# Mutating a minibinder against a Sphingobacterium DUF4442 protein

The target is a DUF4442 domain-containing protein from *Sphingobacterium*. Its binding site combines a helical stretch rich in hydrophobic side chains with neighboring strands and loops.

Target sequence: MRYSPLALTWLLRVYPPFLFQGIWVKKISPGFKGAEVKIYKTLFNINTNKTLFGGTIFAAADPIFPILLDQYLQMTGFKKTVAWLKSSTIEFKKPGKTSLSYKVELPDQLLSECTEAIRSRGKIVKNFSLEIKDRYDELCAVVRCETYIRDLNFTFPPRNREAGQ

The starting design is a helical minibinder of 81 residues: MSDKEFIKMLVKYGQKNVKAMYEFLDAYVKATGGAPKEERKATKEERKKAYKEFGDEVADNFEEFLDAAEDEMKKELKKLQ

Modelled complex:
Amino acid sequence: MRYSPLALTWLLRVYPPFLFQGIWVKKISPGFKGAEVKIYKTLFNINTNKTLFGGTIFAAADPIFPILLDQYLQMTGFKKTVAWLKSSTIEFKKPGKTSLSYKVELPDQLLSECTEAIRSRGKIVKNFSLEIKDRYDELCAVVRCETYIRDLNFTFPPRNREAGQ
Amino acid sequence: MSDKEFIKMLVKYGQKNVKAMYEFLDAYVKATGGAPKEERKATKEERKKAYKEFGDEVADNFEEFLDAAEDEMKKELKKLQ
């Protein structure tokens, strides 16, 4: 399903796991080439040490690469795609004592490589990372995201070489 | 459905969920011995006072989140009329 960047922004803003955990999408960049996300400290997402719950920090990062890539590919011409987080790691560098935020950018070369790989092989697994920082710009978490993407309309390898099959 | 209609539906849905958060917070303020003593909505200051046991950062940041969500939702609905 294709959304505009503004529609995707509001979809994520009102998505109950984000809204009720204090996760706010600041923007989705034109062409789905980036995002800015802020994690507010609320009553719903702190521990007894008054720092952000690690599960909330991960939740803010979980969907961002799959959804940006899926929307980018559909915008560029793939009619049916799926994407999801295949695996992930999160490393907590310091406690989330303030609101946290992250920015991600998908360089054009990376997007071009993903598009070519999907067109030729029908699917890829691509690794991404993002850094989540506090209001003092200090690193609080690093998330590594192994992202699976597939063109649902992809068929078996080139028919010419396997025409007798 | 147009993109405009879809966004309007999403924002209105978000407003219902923000309202639910305020209803919880009203109950929270009352349960922790804060004002109001009568049946009315807690003010921003009453909520912040109730949150302070979780630290000044939560007291300010949570209200900032609620303000940002409400303001952005109202602004978007004005644009979409």

Binder helix 1 lies along target W10, V14, L19 and F20. Helix 2 meets the target loop bearing L43 and I46, and helix 3 runs from that loop past target Y40 and W24 to W10.

Every structure and every change in binding described here is computed, not measured. Each candidate is made from the running best and compared with it.

## Candidate 1: F6V

Binder F6, in helix 1, rests against target Y3 and A7. With valine here, the candidate is a poorer predicted binder, and the starting design remains the running best.

Valine only grazes target Y3 and no longer reaches A7, which suggests that it is too short for this patch. The salt bridge between binder E72 and target R13 also disappears.

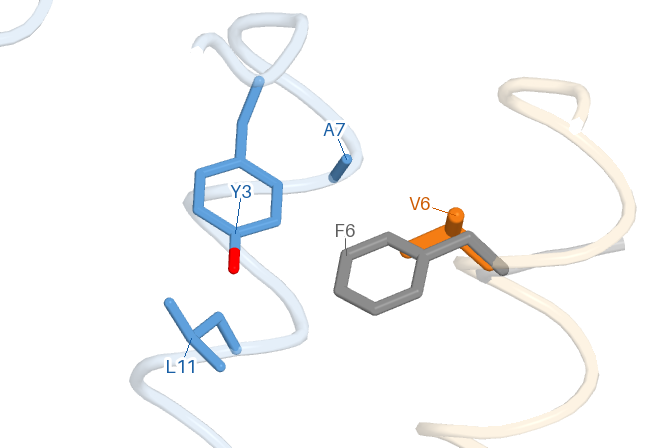
F6V beside target Y3, A7 and L11, with the old side chain in gray, the new one in orange and target residues in blue. Each close-up shows one of several predicted models, with close polar atoms joined by dashes; the discussion ignores those that don't recur across predictions.

## Candidate 2: M21Q

Farther along helix 1, M21 sits against target L19, F20 and F44. Changing it to glutamine gives a much poorer predicted binder, so methionine stays.

Glutamine still touches target F20 and F44 and hydrogen-bonds to the backbone of L19, while contacts shift around binder E57, V58 and F65. The new bond probably does not repay the cost of taking a polar amide out of water and placing it among hydrophobic groups.

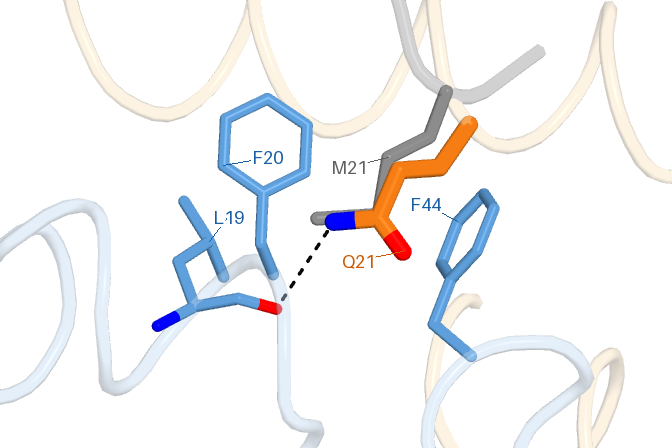
M21Q with target L19, F20 and F44.

## Candidate 3: N61D

In helix 3, binder N61 leans on target K41 and hydrogen-bonds to its backbone. The aspartate version is a better predicted binder and becomes the running best.

Aspartate has nearly the shape of asparagine but carries a negative charge. It makes the same contacts in this model, so they do not explain the gain.

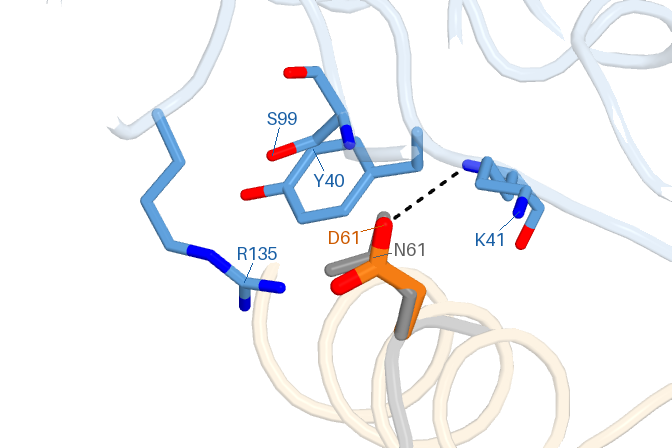
N61D with target Y40, K41, S99 and R135.

## Candidate 4: L10V, N17M and E57V

Binder L10 touches target W10, L11 and V14, binder N17 touches target L19 and F20, and binder E57 forms a salt bridge with target R135. Mutated at all three positions, the candidate is a much poorer predicted binder and is discarded.

The valine at position 10 loses target L11, the methionine adds target V14, and the valine at 57 exchanges its salt bridge for contact with target K41. Binder Y13 and E72 also lose target V14 and R13, respectively. Thinner packing and lost charge pairs may both contribute, but no mutation can be singled out.

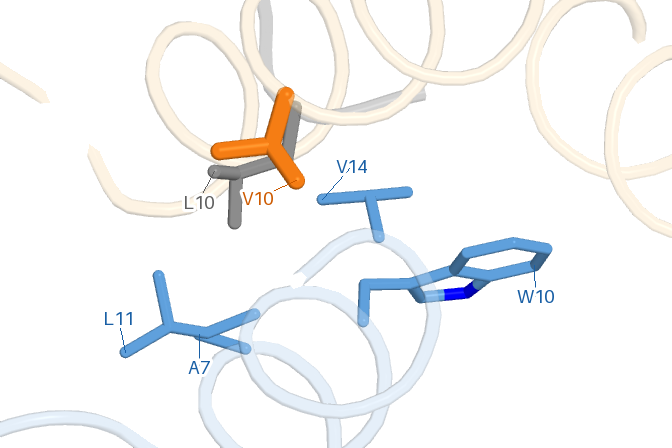
L10V with target A7, W10, L11 and V14.

## Candidate 5: M21Q alongside D61

M21Q is now made in the design carrying N61D, where the methionine touches target L19 and F20. The result is a poorer predicted binder, and M21 is retained.

Glutamine again bonds to the backbone of target L19 and lies against F20 and F44. A loss in both backgrounds supports the inference that this patch prefers a nonpolar partner.

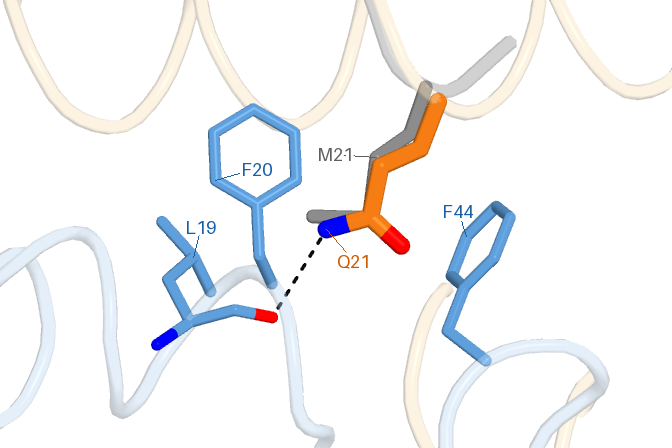
M21Q near target L19, F20 and F44.

## Candidate 6: F62W, F65Y and E76Q

All three mutations lie in helix 3. Binder F62 contacts target T42, L43 and F44 and shares a backbone-to-backbone hydrogen bond with K41. Binder F65 covers target L19, G22, W24 and Y40, while binder E76 touches and hydrogen-bonds to target W10. Together the mutations make a poorer predicted binder, and none is kept.

Tryptophan loses both target L43 and the bond to K41. Tyrosine keeps its neighbors and adds a bond to the backbone of target L19, and glutamine preserves the interactions with W10. The larger ring at 62 may fit the loop badly, although it is not tested alone.

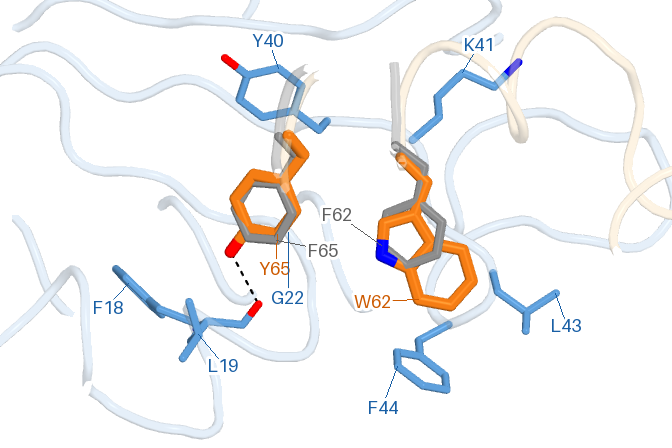
F65Y and F62W with target F18, L19, G22, Y40, K41, L43 and F44.

## Candidate 7: G34N, A68E and E72S

Binder G34 lies in a loop with no lasting target contact. In helix 3, A68 just brushes target W24 and Y40, while E72 lies against target W10 and W24 and pairs with R13. This combination is a better predicted binder, and all three mutations join N61D in the running best.

The new glutamate at 68 rests on target W24 and hydrogen-bonds to it, as suits a carboxylate near a tryptophan ring NH. Serine keeps contact with both target tryptophans without the salt bridge, and asparagine stays off the interface. The new bond is a plausible source of the gain, but the credit belongs to the set.

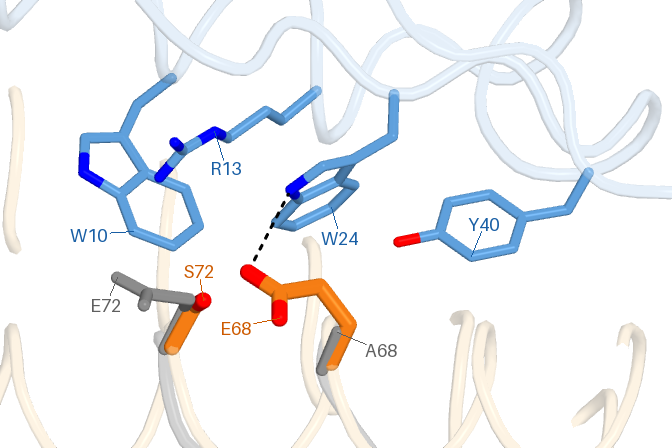
E72S and A68E with target W10, R13, W24 and Y40.

## Candidate 8: Y13F

Binder Y13, in helix 1, touches target V14. Removing its hydroxyl leaves a comparable predicted binder, and the running best keeps tyrosine.

Phenylalanine contacts target V14 and P16, so the ring appears sufficient without the hydroxyl.

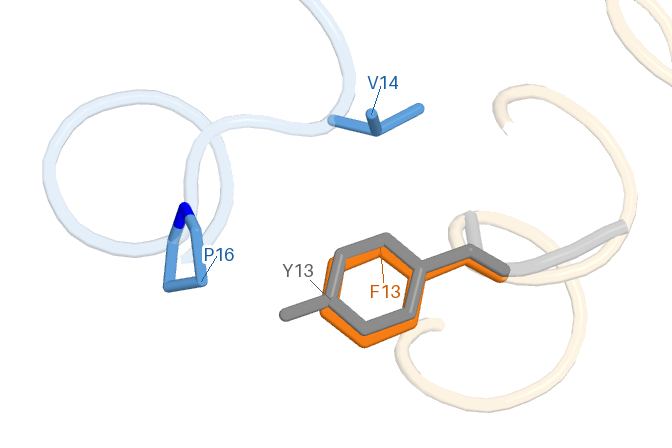
Y13F with target V14 and P16.

## Candidate 9: L10F

Binder L10 nestles among target W10, L11 and V14. Enlarging it to phenylalanine produces a poorer predicted binder, which is set aside.

The ring keeps those contacts and reaches target Y3, but binder F6 loses Y3 and A7 and meets target M1 instead. The added bulk seems to win its contact by displacing a neighbor.

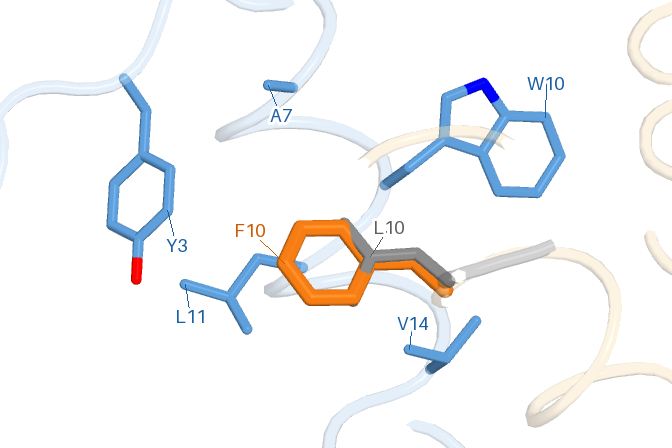
L10F with target Y3, A7, W10, L11 and V14.

## Candidate 10: E53R

In helix 2, binder E53 hydrogen-bonds through its backbone to target K50. With the charge reversed, the candidate is about as good a predicted binder, and the running best stands.

Arginine makes only glancing contact with target K50. The side chain here probably contributes little to the interface.

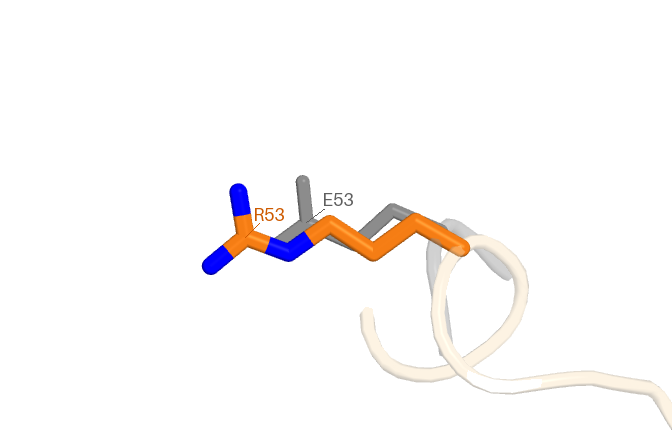
E53R, with no target residue close enough to be drawn.

## Candidate 11: E76L

Binder E76 lies against target W10 and hydrogen-bonds to it. Leucine in its place makes a poorer predicted binder and is not carried forward.

Leucine still touches the ring, but its side chain cannot accept a hydrogen bond. That missing bond is the likely cost, showing how even an aromatic target residue can favor a polar partner.

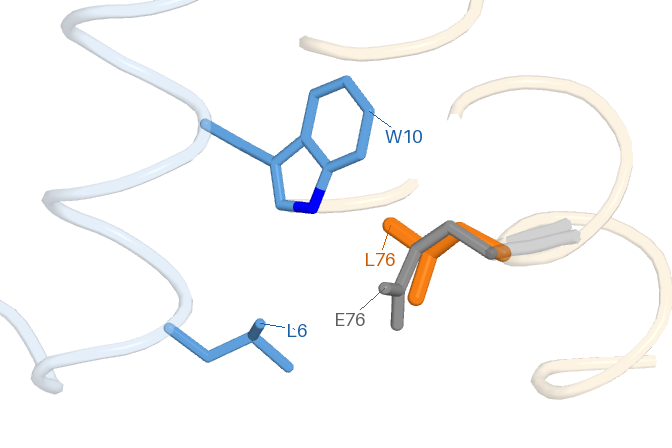
E76L with target L6 and W10.

## Candidate 12: F6L, M21Q and F54G

Binder F6 contacts target Y3 and A7, and binder M21 contacts target L19 and F20. In helix 2, F54 covers target L43 and I46. The triple mutant is a poorer predicted binder, leaving the running best unchanged.

Leucine retains only target Y3, glutamine bonds to the target L19 backbone and touches F44, and glycine has no stable contact. Target L43 also loses binder Y51 and meets binder F24 and V58 instead. Reduced hydrophobic coverage is a reasonable explanation, though M21Q is unfavorable alone and the other effects cannot be separated.

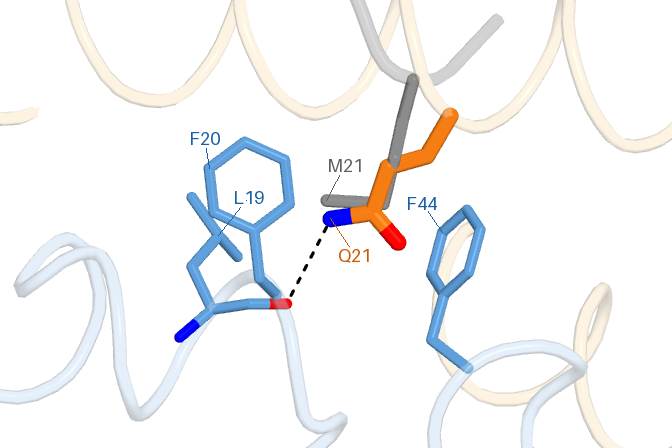
M21Q beside target L19, F20 and F44.

## Candidate 13: G14F, Y51M and E53R

Binder G14, in helix 1, lies just within reach of target V14 and L19. In helix 2, Y51 touches target L43, and the E53 backbone bonds to target K50. These mutations yield a much poorer predicted binder and are dropped.

Phenylalanine contacts target W10, R13, V14, L19 and W24, while methionine and arginine preserve the old interactions. However, binder N17 and M21 lose target F20, and binder Y28 loses target L43. A ring in place of glycine may wedge helix 1 away from the surface. E53R alone changes little, but G14F and Y51M are not tested separately.

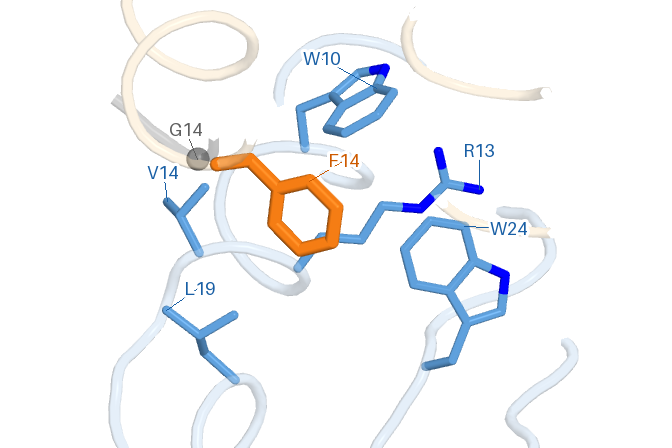
G14F with target W10, R13, V14, L19 and W24.

## Candidate 14: Y13F, M21Q and F54G

Binder Y13 meets target V14, binder M21 meets target L19 and F20, and binder F54 meets target L43 and I46. A poorer predicted binder results from changing them together, so the running best is retained.

Phenylalanine adds target P16, while glutamine, glycine and the contacts around target L43 behave as in candidate 12. Since Y13F alone is neutral, the shared M21Q and F54G pair probably accounts for the loss.

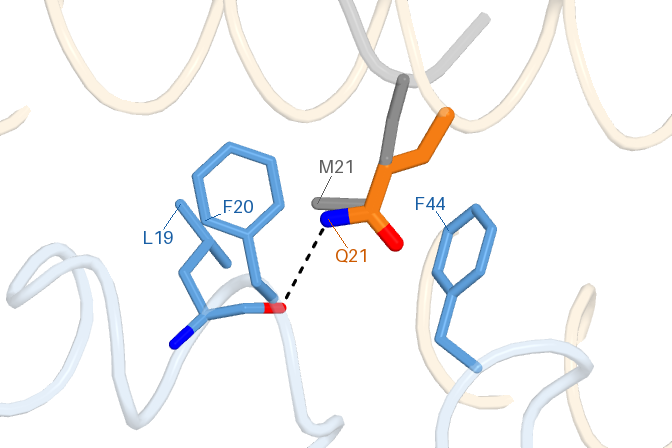
M21Q shown with target L19, F20 and F44.

## Candidate 15: Y51E

Binder Y51 rests on target L43. The glutamate variant is a poorer predicted binder, and tyrosine stays.

Glutamate makes no persistent contact, and binder F54 loses target L43 and I46. New contacts from binder M21, F24 and V58 apparently do not compensate. Tyrosine may both cover the target leucine and help hold helix 2 against the loop.

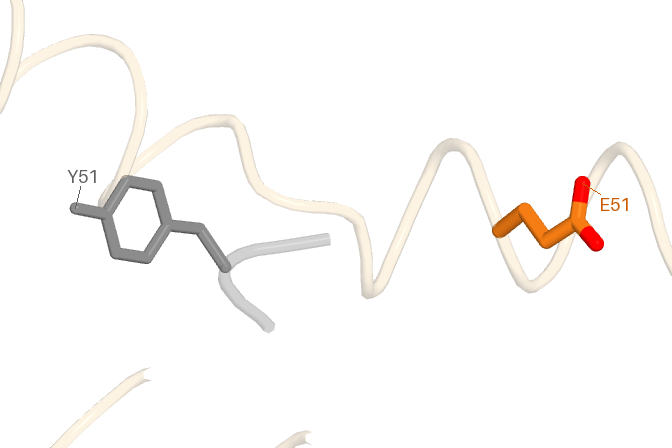
Y51E, with the old binder laid onto the new pose and no target residue close enough to be drawn.

## Candidate 16: D61S

In the running best, binder D61 touches target K41, bonds to its backbone and now also forms a salt bridge with target R135. Serine gives a roughly equivalent predicted binder, so aspartate remains.

Serine keeps the interactions with target K41 but lacks the salt bridge, suggesting that negative charge is not essential here.

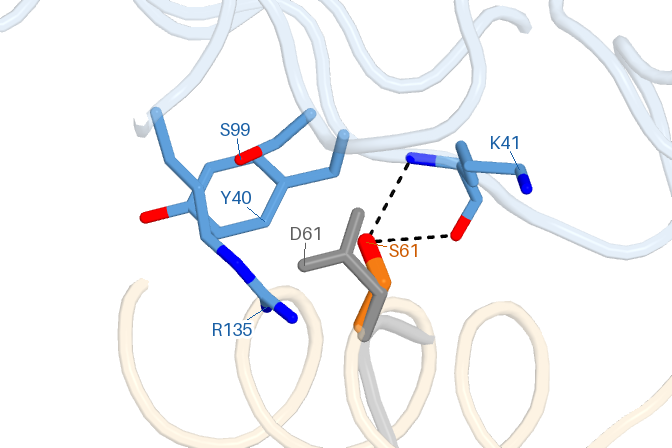
D61S with target Y40, K41, S99 and R135.

## Candidate 17: E64R

Binder E64, in helix 3, forms a salt bridge with target K38 and lies against Y40. With arginine, the candidate is neither a clearly better nor a clearly poorer predicted binder, and it is not adopted.

Arginine keeps contact with target Y40, loses the salt bridge and brings positive charge near target R135. These contacts do not readily explain why the reversal is tolerated.

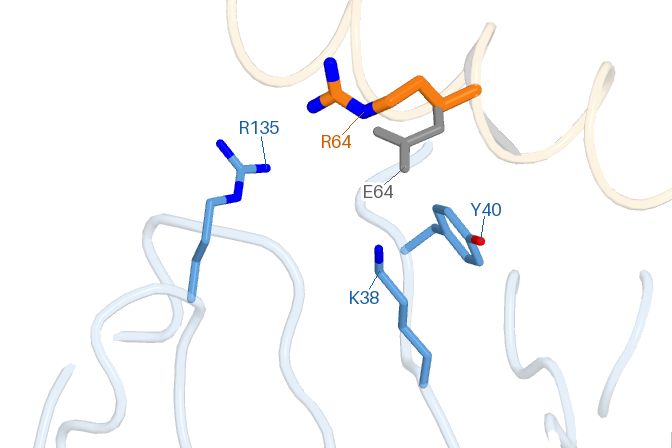
E64R with target K38, Y40 and R135.

## The final design and what the target favors

The overall best is candidate 7, which carries G34N, N61D, A68E and E72S. It is a better predicted binder than the starting design, and its interface is modelled with confidence.

Final sequence: MSDKEFIKMLVKYGQKNVKAMYEFLDAYVKATGNAPKEERKATKEERKKAYKEFGDEVADDFEEFLDEAEDSMKKELKKLQ

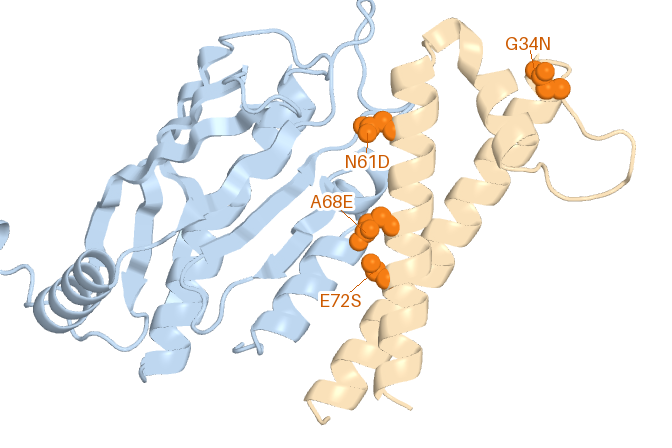
The final complex, with the target in pale blue, the binder in pale orange and side chains that differ from the start as orange spheres.

On binder helix 1, the predictions favor nonpolar side chains of matched size: phenylalanine at 6 against target Y3 and A7, leucine at 10 among target W10, L11 and V14, and methionine at 21 against target L19 and F20. Either tyrosine or phenylalanine serves at 13. Binder aromatics Y51, F54 and F62 cover the loop around target L43, although only position 51 is tested alone.

On helix 3, the predictions favor well-placed hydrogen bonds: aspartate or serine at 61 for the target K41 backbone, and glutamate at 76 for target W10. Glutamate at 68, facing target W24, is favored as part of a set with binder N34 and S72. Charge at binder positions 53, 61 and 64 appears to matter little.

The predictions argue against valine at 6, extra bulk at 10, glutamine at 21, glutamate at 51 and leucine at 76. With less certainty, they also discourage larger residues at 14 and 62. Against this target, an added contact must be weighed against the neighboring contacts it disturbs.